Mutations in a minibinder against a DUF1353 domain-containing protein

The starting design is a helical minibinder of 69 residues that lies against a largely hydrophobic helix of its target, a DUF1353 domain-containing protein from Gammaproteobacteria. All structures and binding outcomes described here are computed, not measured.

Target sequence: MFRITFKKGYKYQLEKACLIHTPILPSHPIDTYYIQLQTNGDLILARGYAWDGASGAPDVPSFMRASLVHDALYQLMRNDYLDREIHRKPADRLMRRMCLEDGMNPLLAAVAYGFVRALGEPHTRGLSRKELLFAP

Starting design: MKEILKKLGKDSKEGMIKYLKLFVEFFKKQDPEFFEAGKKGGEKLQENVKSFTRKQLEAFRQSILEALQ

Structure prediction before any mutation:
Amino acid sequence: MFRITFKKGYKYQLEKACLIHTPILPSHPIDTYYIQLQTNGDLILARGYAWDGASGAPDVPSFMRASLVHDALYQLMRNDYLDREIHRKPADRLMRRMCLEDGMNPLLAAVAYGFVRALGEPHTRGLSRKELLFAP
Amino acid sequence: MKEILKKLGKDSKEGMIKYLKLFVEFFKKQDPEFFEAGKKGGEKLQENVKSFTRKQLEAFRQSILEALQ
């Protein structure tokens, strides 16, 4: 019997830790294995953090940084560290803002925003959780 | 583009598919290189729109209009 070990569920993985300043302000510091979010909105993502990029949308350079941050914030909501009723819309607005900062066409950024607003809520709930620490 | 969304943003799958088709044609004209790079992603988006509930369609339409203000 063959045994197959393979990586599942993630398209991209961080090579180096990064800090991203966000307007998402939790009432208490959040510290998980790969994601830290401080009360001042500083988001710290550890090396090896994995995400799928822009699920259902083109993986263009102008969306990569925004999709990373959006995925991390949604993971915090999905795992009940961050209140989805308070923070989902600000996280979706941040995604659009970061896309524009990184040069995305404004109409494309608006469409991406429309999709996460229409379809994103279930992805903030535990039933949609992926194996998020599954590294190569 | 805003005025097209107001006209075609009715509560039907047909209206939303026309939105997406118009977006694809718009991007093809504005950025042909982007259109080719995102072709498979664009097809996935169209499939998702076909499955939208009425509330999802309205949320989609309103959010795009908000973003374009």

The binder's helix 4 runs along the target helix. Its F60 rests on target V111, G114 and F115, while I64 and L68 together cover target L107, A110 and V111. Binder Q56 and A59 meet target A118, and S63 meets target Y113 and R117. Binder E66 forms a salt bridge with target R93, and the backbone of binder A67 hydrogen bonds to target R96.

From helix 3 and the following loop, binder L45, N48, V49 and F52 gather around target F115, and K44 reaches target G56. Binder M1, F23, F27 and F34 spread over target V60, N105, L107, L108 and V111. Each design below is made from, and compared with, the best one so far, called the baseline.

The predicted grip of the F60->Y variant on the target loosens. In helix 4, the phenylalanine lies on target V111, G114 and F115, whereas the tyrosine design cannot be placed with confidence. The added hydroxyl may be hard to accommodate on this nonpolar surface, and the starting design remains the baseline.

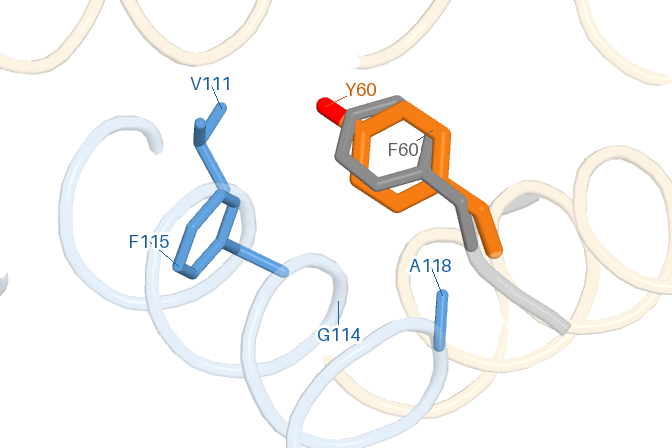
Binder F60->Y, with the old side chain in gray, the new one in orange and target V111, G114, F115 and A118 in blue. In every panel, a dashed line is a polar contact in that particular model; some don't hold up in repeat predictions, and the text doesn't count them.

In simulations of the complex, the L45->M variant is predicted to bind more favorably than the baseline. Leucine at this helix 3 position contacts target F115. Methionine keeps that contact and also reaches target V111, although binder K44 loses touch with target G56. The longer, more flexible side chain probably fits the hydrophobic surface better, and L45->M is carried forward.

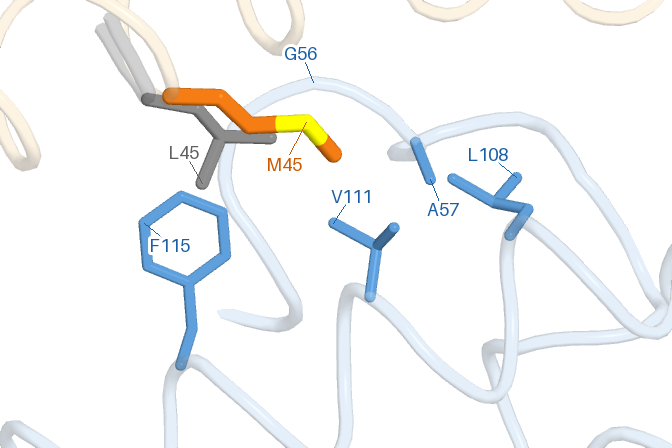
Binder L45->M with target G56, A57, L108, V111 and F115.

Judged against the new baseline, the F60->I variant's modelled hold on the target is far looser. The ring that covers target V111, G114 and F115 is removed, and no reliable bound arrangement emerges. Isoleucine is also hydrophobic, which suggests that this site depends on side-chain size and shape as well.

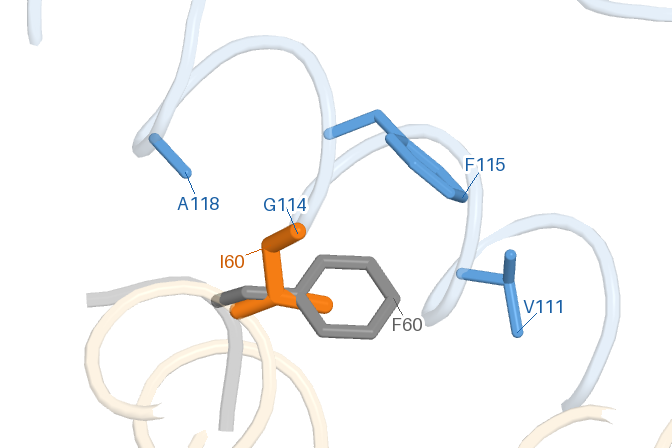
Binder F60->I beside target V111, G114, F115 and A118.

The predicted effect of E66->K is that binding gets much weaker. The glutamate in helix 4 pairs with target R93, while the lysine design has no dependable placement. Reversing the charge removes the basis for that salt bridge and probably adds repulsion from target R93 and nearby K89.

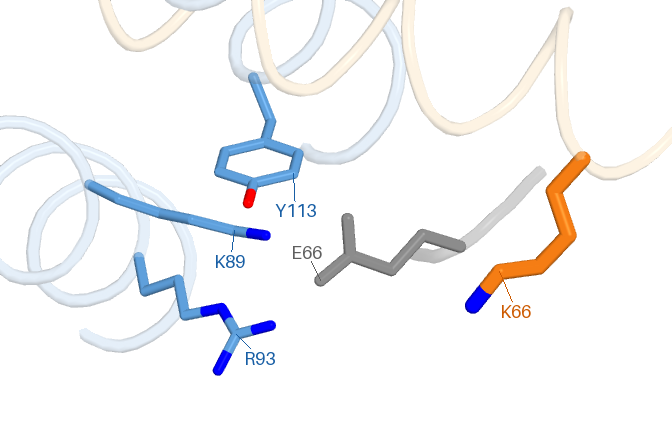
The E66->K variant laid onto the baseline's pose, with target K89, R93 and Y113.

The computed grip of the I64->V variant neither tightens nor loosens. Isoleucine in helix 4 touches target A110 and V111, and the shorter valine keeps only A110. Binder E66 also gains a salt bridge with target K89. These changes may offset each other or may both be minor, and the baseline keeps I64.

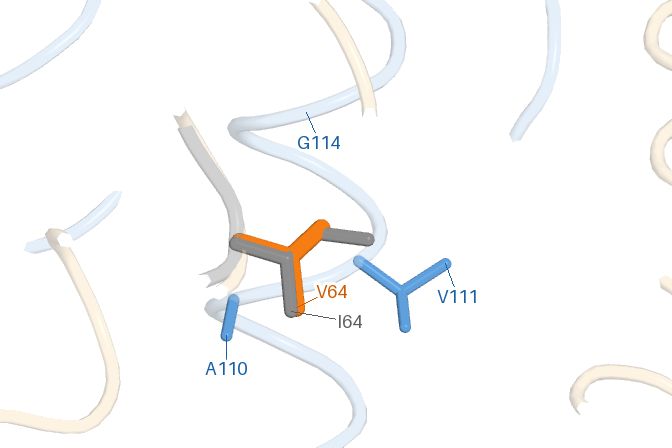
Binder I64->V near target A110, V111 and G114.

In the simulated complex, the F60->V variant is expected to bind far less favorably than the baseline. With valine replacing the ring on target V111, G114 and F115, the binder's position becomes uncertain. As with isoleucine, a short, branched side chain seems unable to cover the same surface.

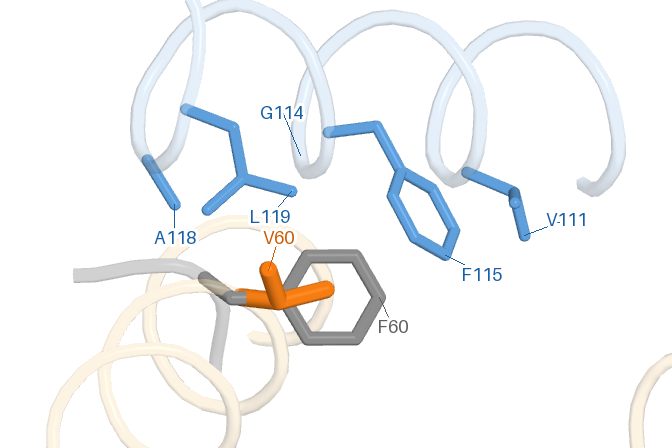
Binder F60->V with target V111, G114, F115, A118 and L119.

Relative to the baseline, the F60->W variant's predicted hold is looser. Tryptophan retains target G114 and F115 but trades V111 for A118, and binder E66 gains a salt bridge with target K89. The penalty is smaller than for isoleucine or valine, perhaps because a flat aromatic face preserves some packing even when its bulk fits poorly.

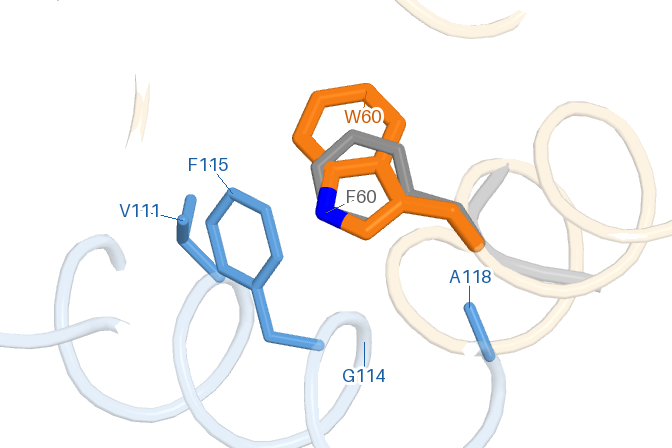
Binder F60->W against target V111, G114, F115 and A118.

The expected effect of M1->F is that binding gets neither stronger nor weaker. At the binder's N-terminus, both residues contact target L107, so the ring appears to add little to what methionine offers. The salt bridge between binder E66 and target K89 appears again without a net gain, and the mutation is not kept.

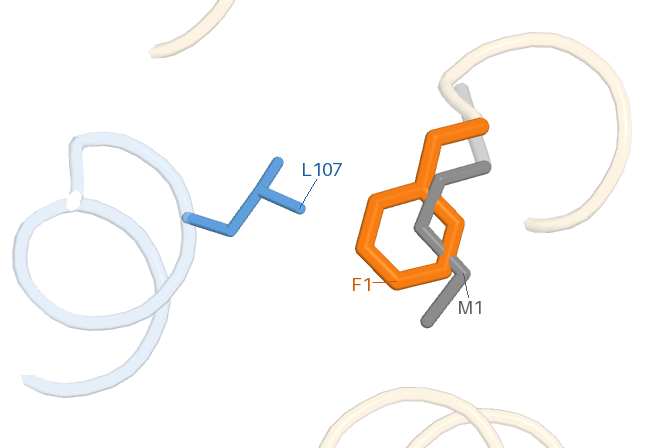
Binder M1->F next to target L107.

When F60->Y is made on the baseline carrying M45, the modelled grip loosens greatly. Phenylalanine's packing against target V111, G114 and F115 again gives way to an uncertain placement. Tyrosine fares poorly with either leucine or methionine at binder position 45, pointing to the hydroxyl as the likely problem.

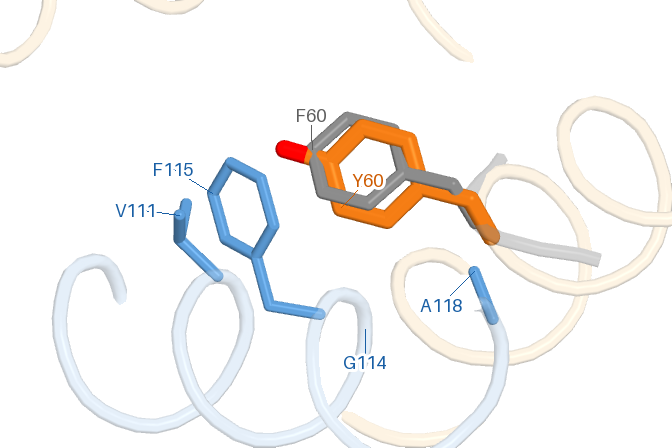
Binder F60->Y in the M45 background, with target V111, G114, F115 and A118.

In simulations, the F27->Q variant is predicted to bind more favorably than the baseline. Phenylalanine in helix 2 lies against target N105, L107 and L108, which glutamine only grazes. Binder F26 gains contact with target L107, while binder N48 loses target F115 and binder F60 loses target V111. The contacts do not readily explain the gain, though an amide may be a better neighbor for the polar target N105. F27->Q joins L45->M in the baseline.

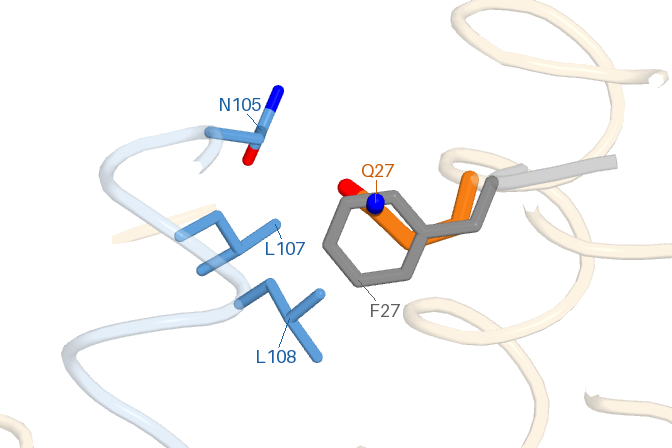
Binder F27->Q near target N105, L107 and L108.

Compared with this baseline, the G38->I variant's computed hold is far firmer. Glycine in helix 3 hardly reaches target P58, whereas isoleucine packs against both P58 and L108. Binder F34 shifts from target L108 to P61, and binder M45 picks up target P58 and V111. The new side chain probably fills a hydrophobic gap between the target's loop and helix. G38->I is carried forward.

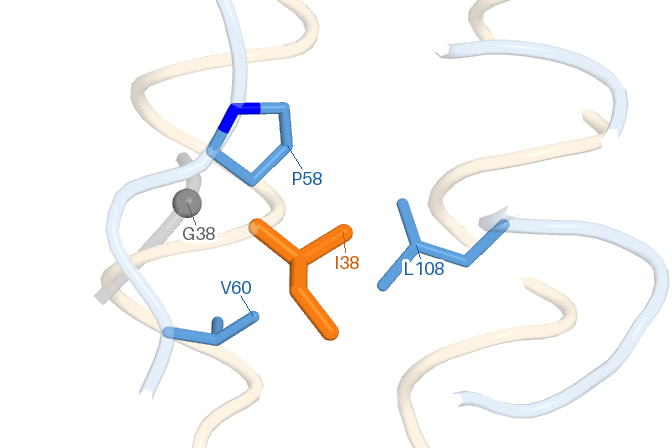
Binder G38->I with target P58, V60 and L108.

F52->M is predicted to make binding weaker. In the loop between binder helices 3 and 4, phenylalanine spans target F115, A118 and L119, and methionine lets go of A118. New contacts from binder Q56 to target L119 and from binder A59 to target A118 apparently do not make up for the broad ring, so F52 stays.

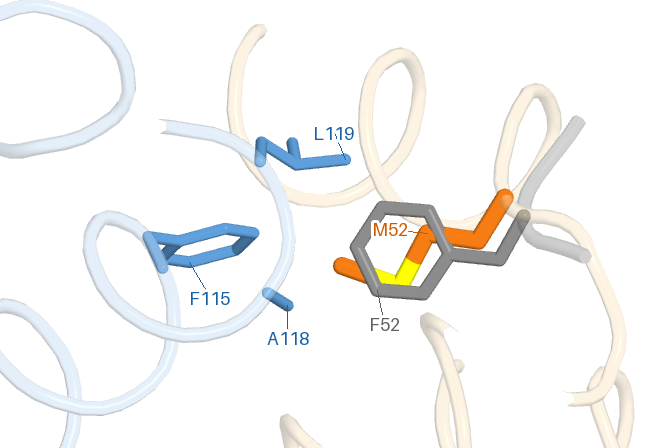
Binder F52->M beside target F115, A118 and L119.

The modelled grip of the A37->M variant loosens sharply. Alanine in helix 3 only brushes the target loop at P58, D59 and V60, while methionine makes contact with target V60. That added contact does not account for the loss. One possibility is that the larger side chain crowds a loop that already lies close to the binder.

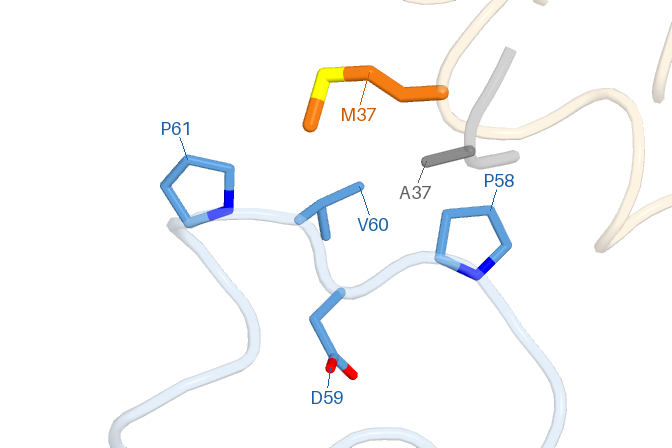
Binder A37->M facing target P58, D59, V60 and P61.

In the simulated complex, the Q30->S variant is expected to bind about as favorably as the baseline. Glutamine in helix 2 makes only marginal contact with target N105, and serine has no consistent partner, although binder D31 gains a hydrogen bond to N105. The position appears peripheral, and the baseline retains Q30.

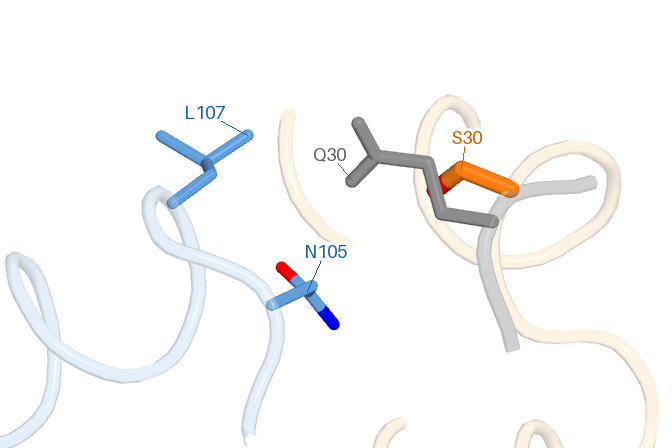
Binder Q30->S near target N105 and L107.

Against the baseline, the F60->S variant's predicted hold is far looser. Phenylalanine here covers target G114, F115 and A118, and the serine design yields no trustworthy pose. Serine is small and polar, so it presumably supplies neither the shape nor the hydrophobic surface of the ring.

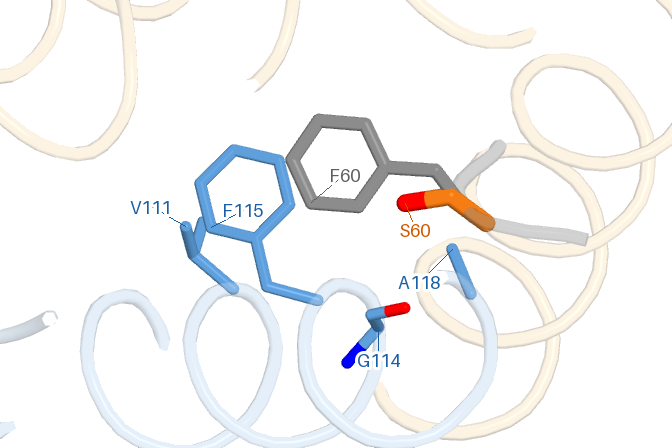
Binder F60->S with target V111, G114, F115 and A118.

The expected effect of I38->R is that binding gets much weaker. Isoleucine bridges target P58 and L108, but arginine keeps only P58. Binder F34 moves back from target P61 to L108, and binder M45 loses target A57 and P58. Taken with glycine, this suggests that the gap needs a nonpolar filling that a long, charged side chain cannot provide.

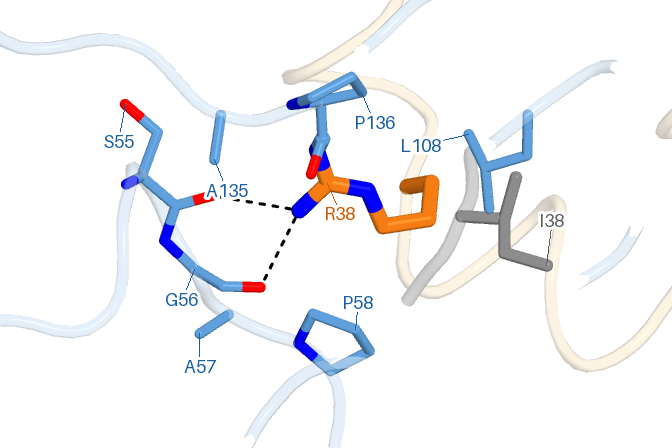
Binder I38->R with target residues including G56, A57, P58 and L108.

The computed grip of the Q27->R variant loosens greatly. In the current baseline, the glutamine hydrogen bonds to target N105, whereas arginine merely rests against it. Binder M45 also loses target A57, while binder E66 gains a hydrogen bond to target Y113. Since glutamine outperforms both phenylalanine and arginine, the site seems to prefer a neutral polar group of moderate size.

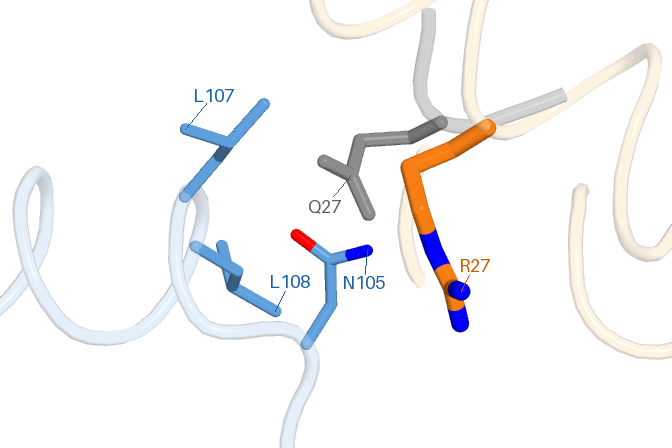
Binder Q27->R beside target N105, L107 and L108.

The best design overall is F27->Q/G38->I/L45->M. It is predicted to bind far more favorably than the starting design, and its interface is modelled with confidence.

Final design: MKEILKKLGKDSKEGMIKYLKLFVEFQKKQDPEFFEAIKKGGEKMQENVKSFTRKQLEAFRQSILEALQ

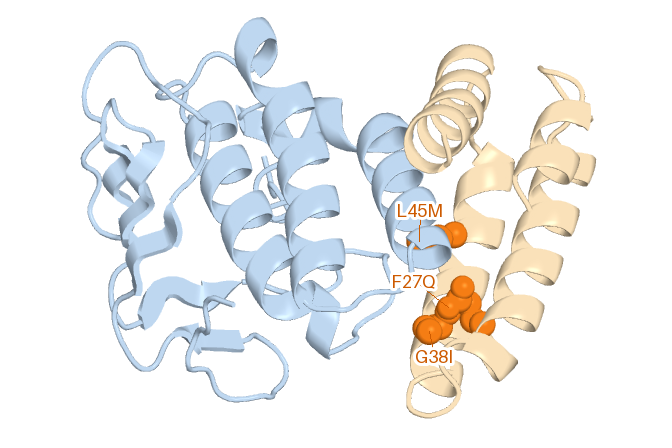
The final complex, with the target in pale blue, the binder in pale orange and the side chains of F27->Q/G38->I/L45->M as orange spheres.

The predictions favor a binder that covers the target's hydrophobic helix, from L107 to L119, and extends that packing to the target loop around P58. At binder position 60 they favor phenylalanine, lying over target G114, where the lack of a side chain plausibly leaves room for a ring. They also favor phenylalanine at binder position 52 against target F115, A118 and L119. Between the target's helix and loop, they favor a flexible methionine at binder position 45 and a branched, nonpolar isoleucine at 38, which gives the largest predicted gain.

Around this core, the predictions favor glutamine at binder position 27 beside target N105, and an acidic side chain at 66 facing target R93. Binder positions 1, 30 and 64 tolerate the substitutions tried without benefit. The changes to avoid in the binder are a smaller, larger or more polar replacement for F60, loss of the ring at 52, a long side chain in place of A37, and positive charge at 27, 38 or 66.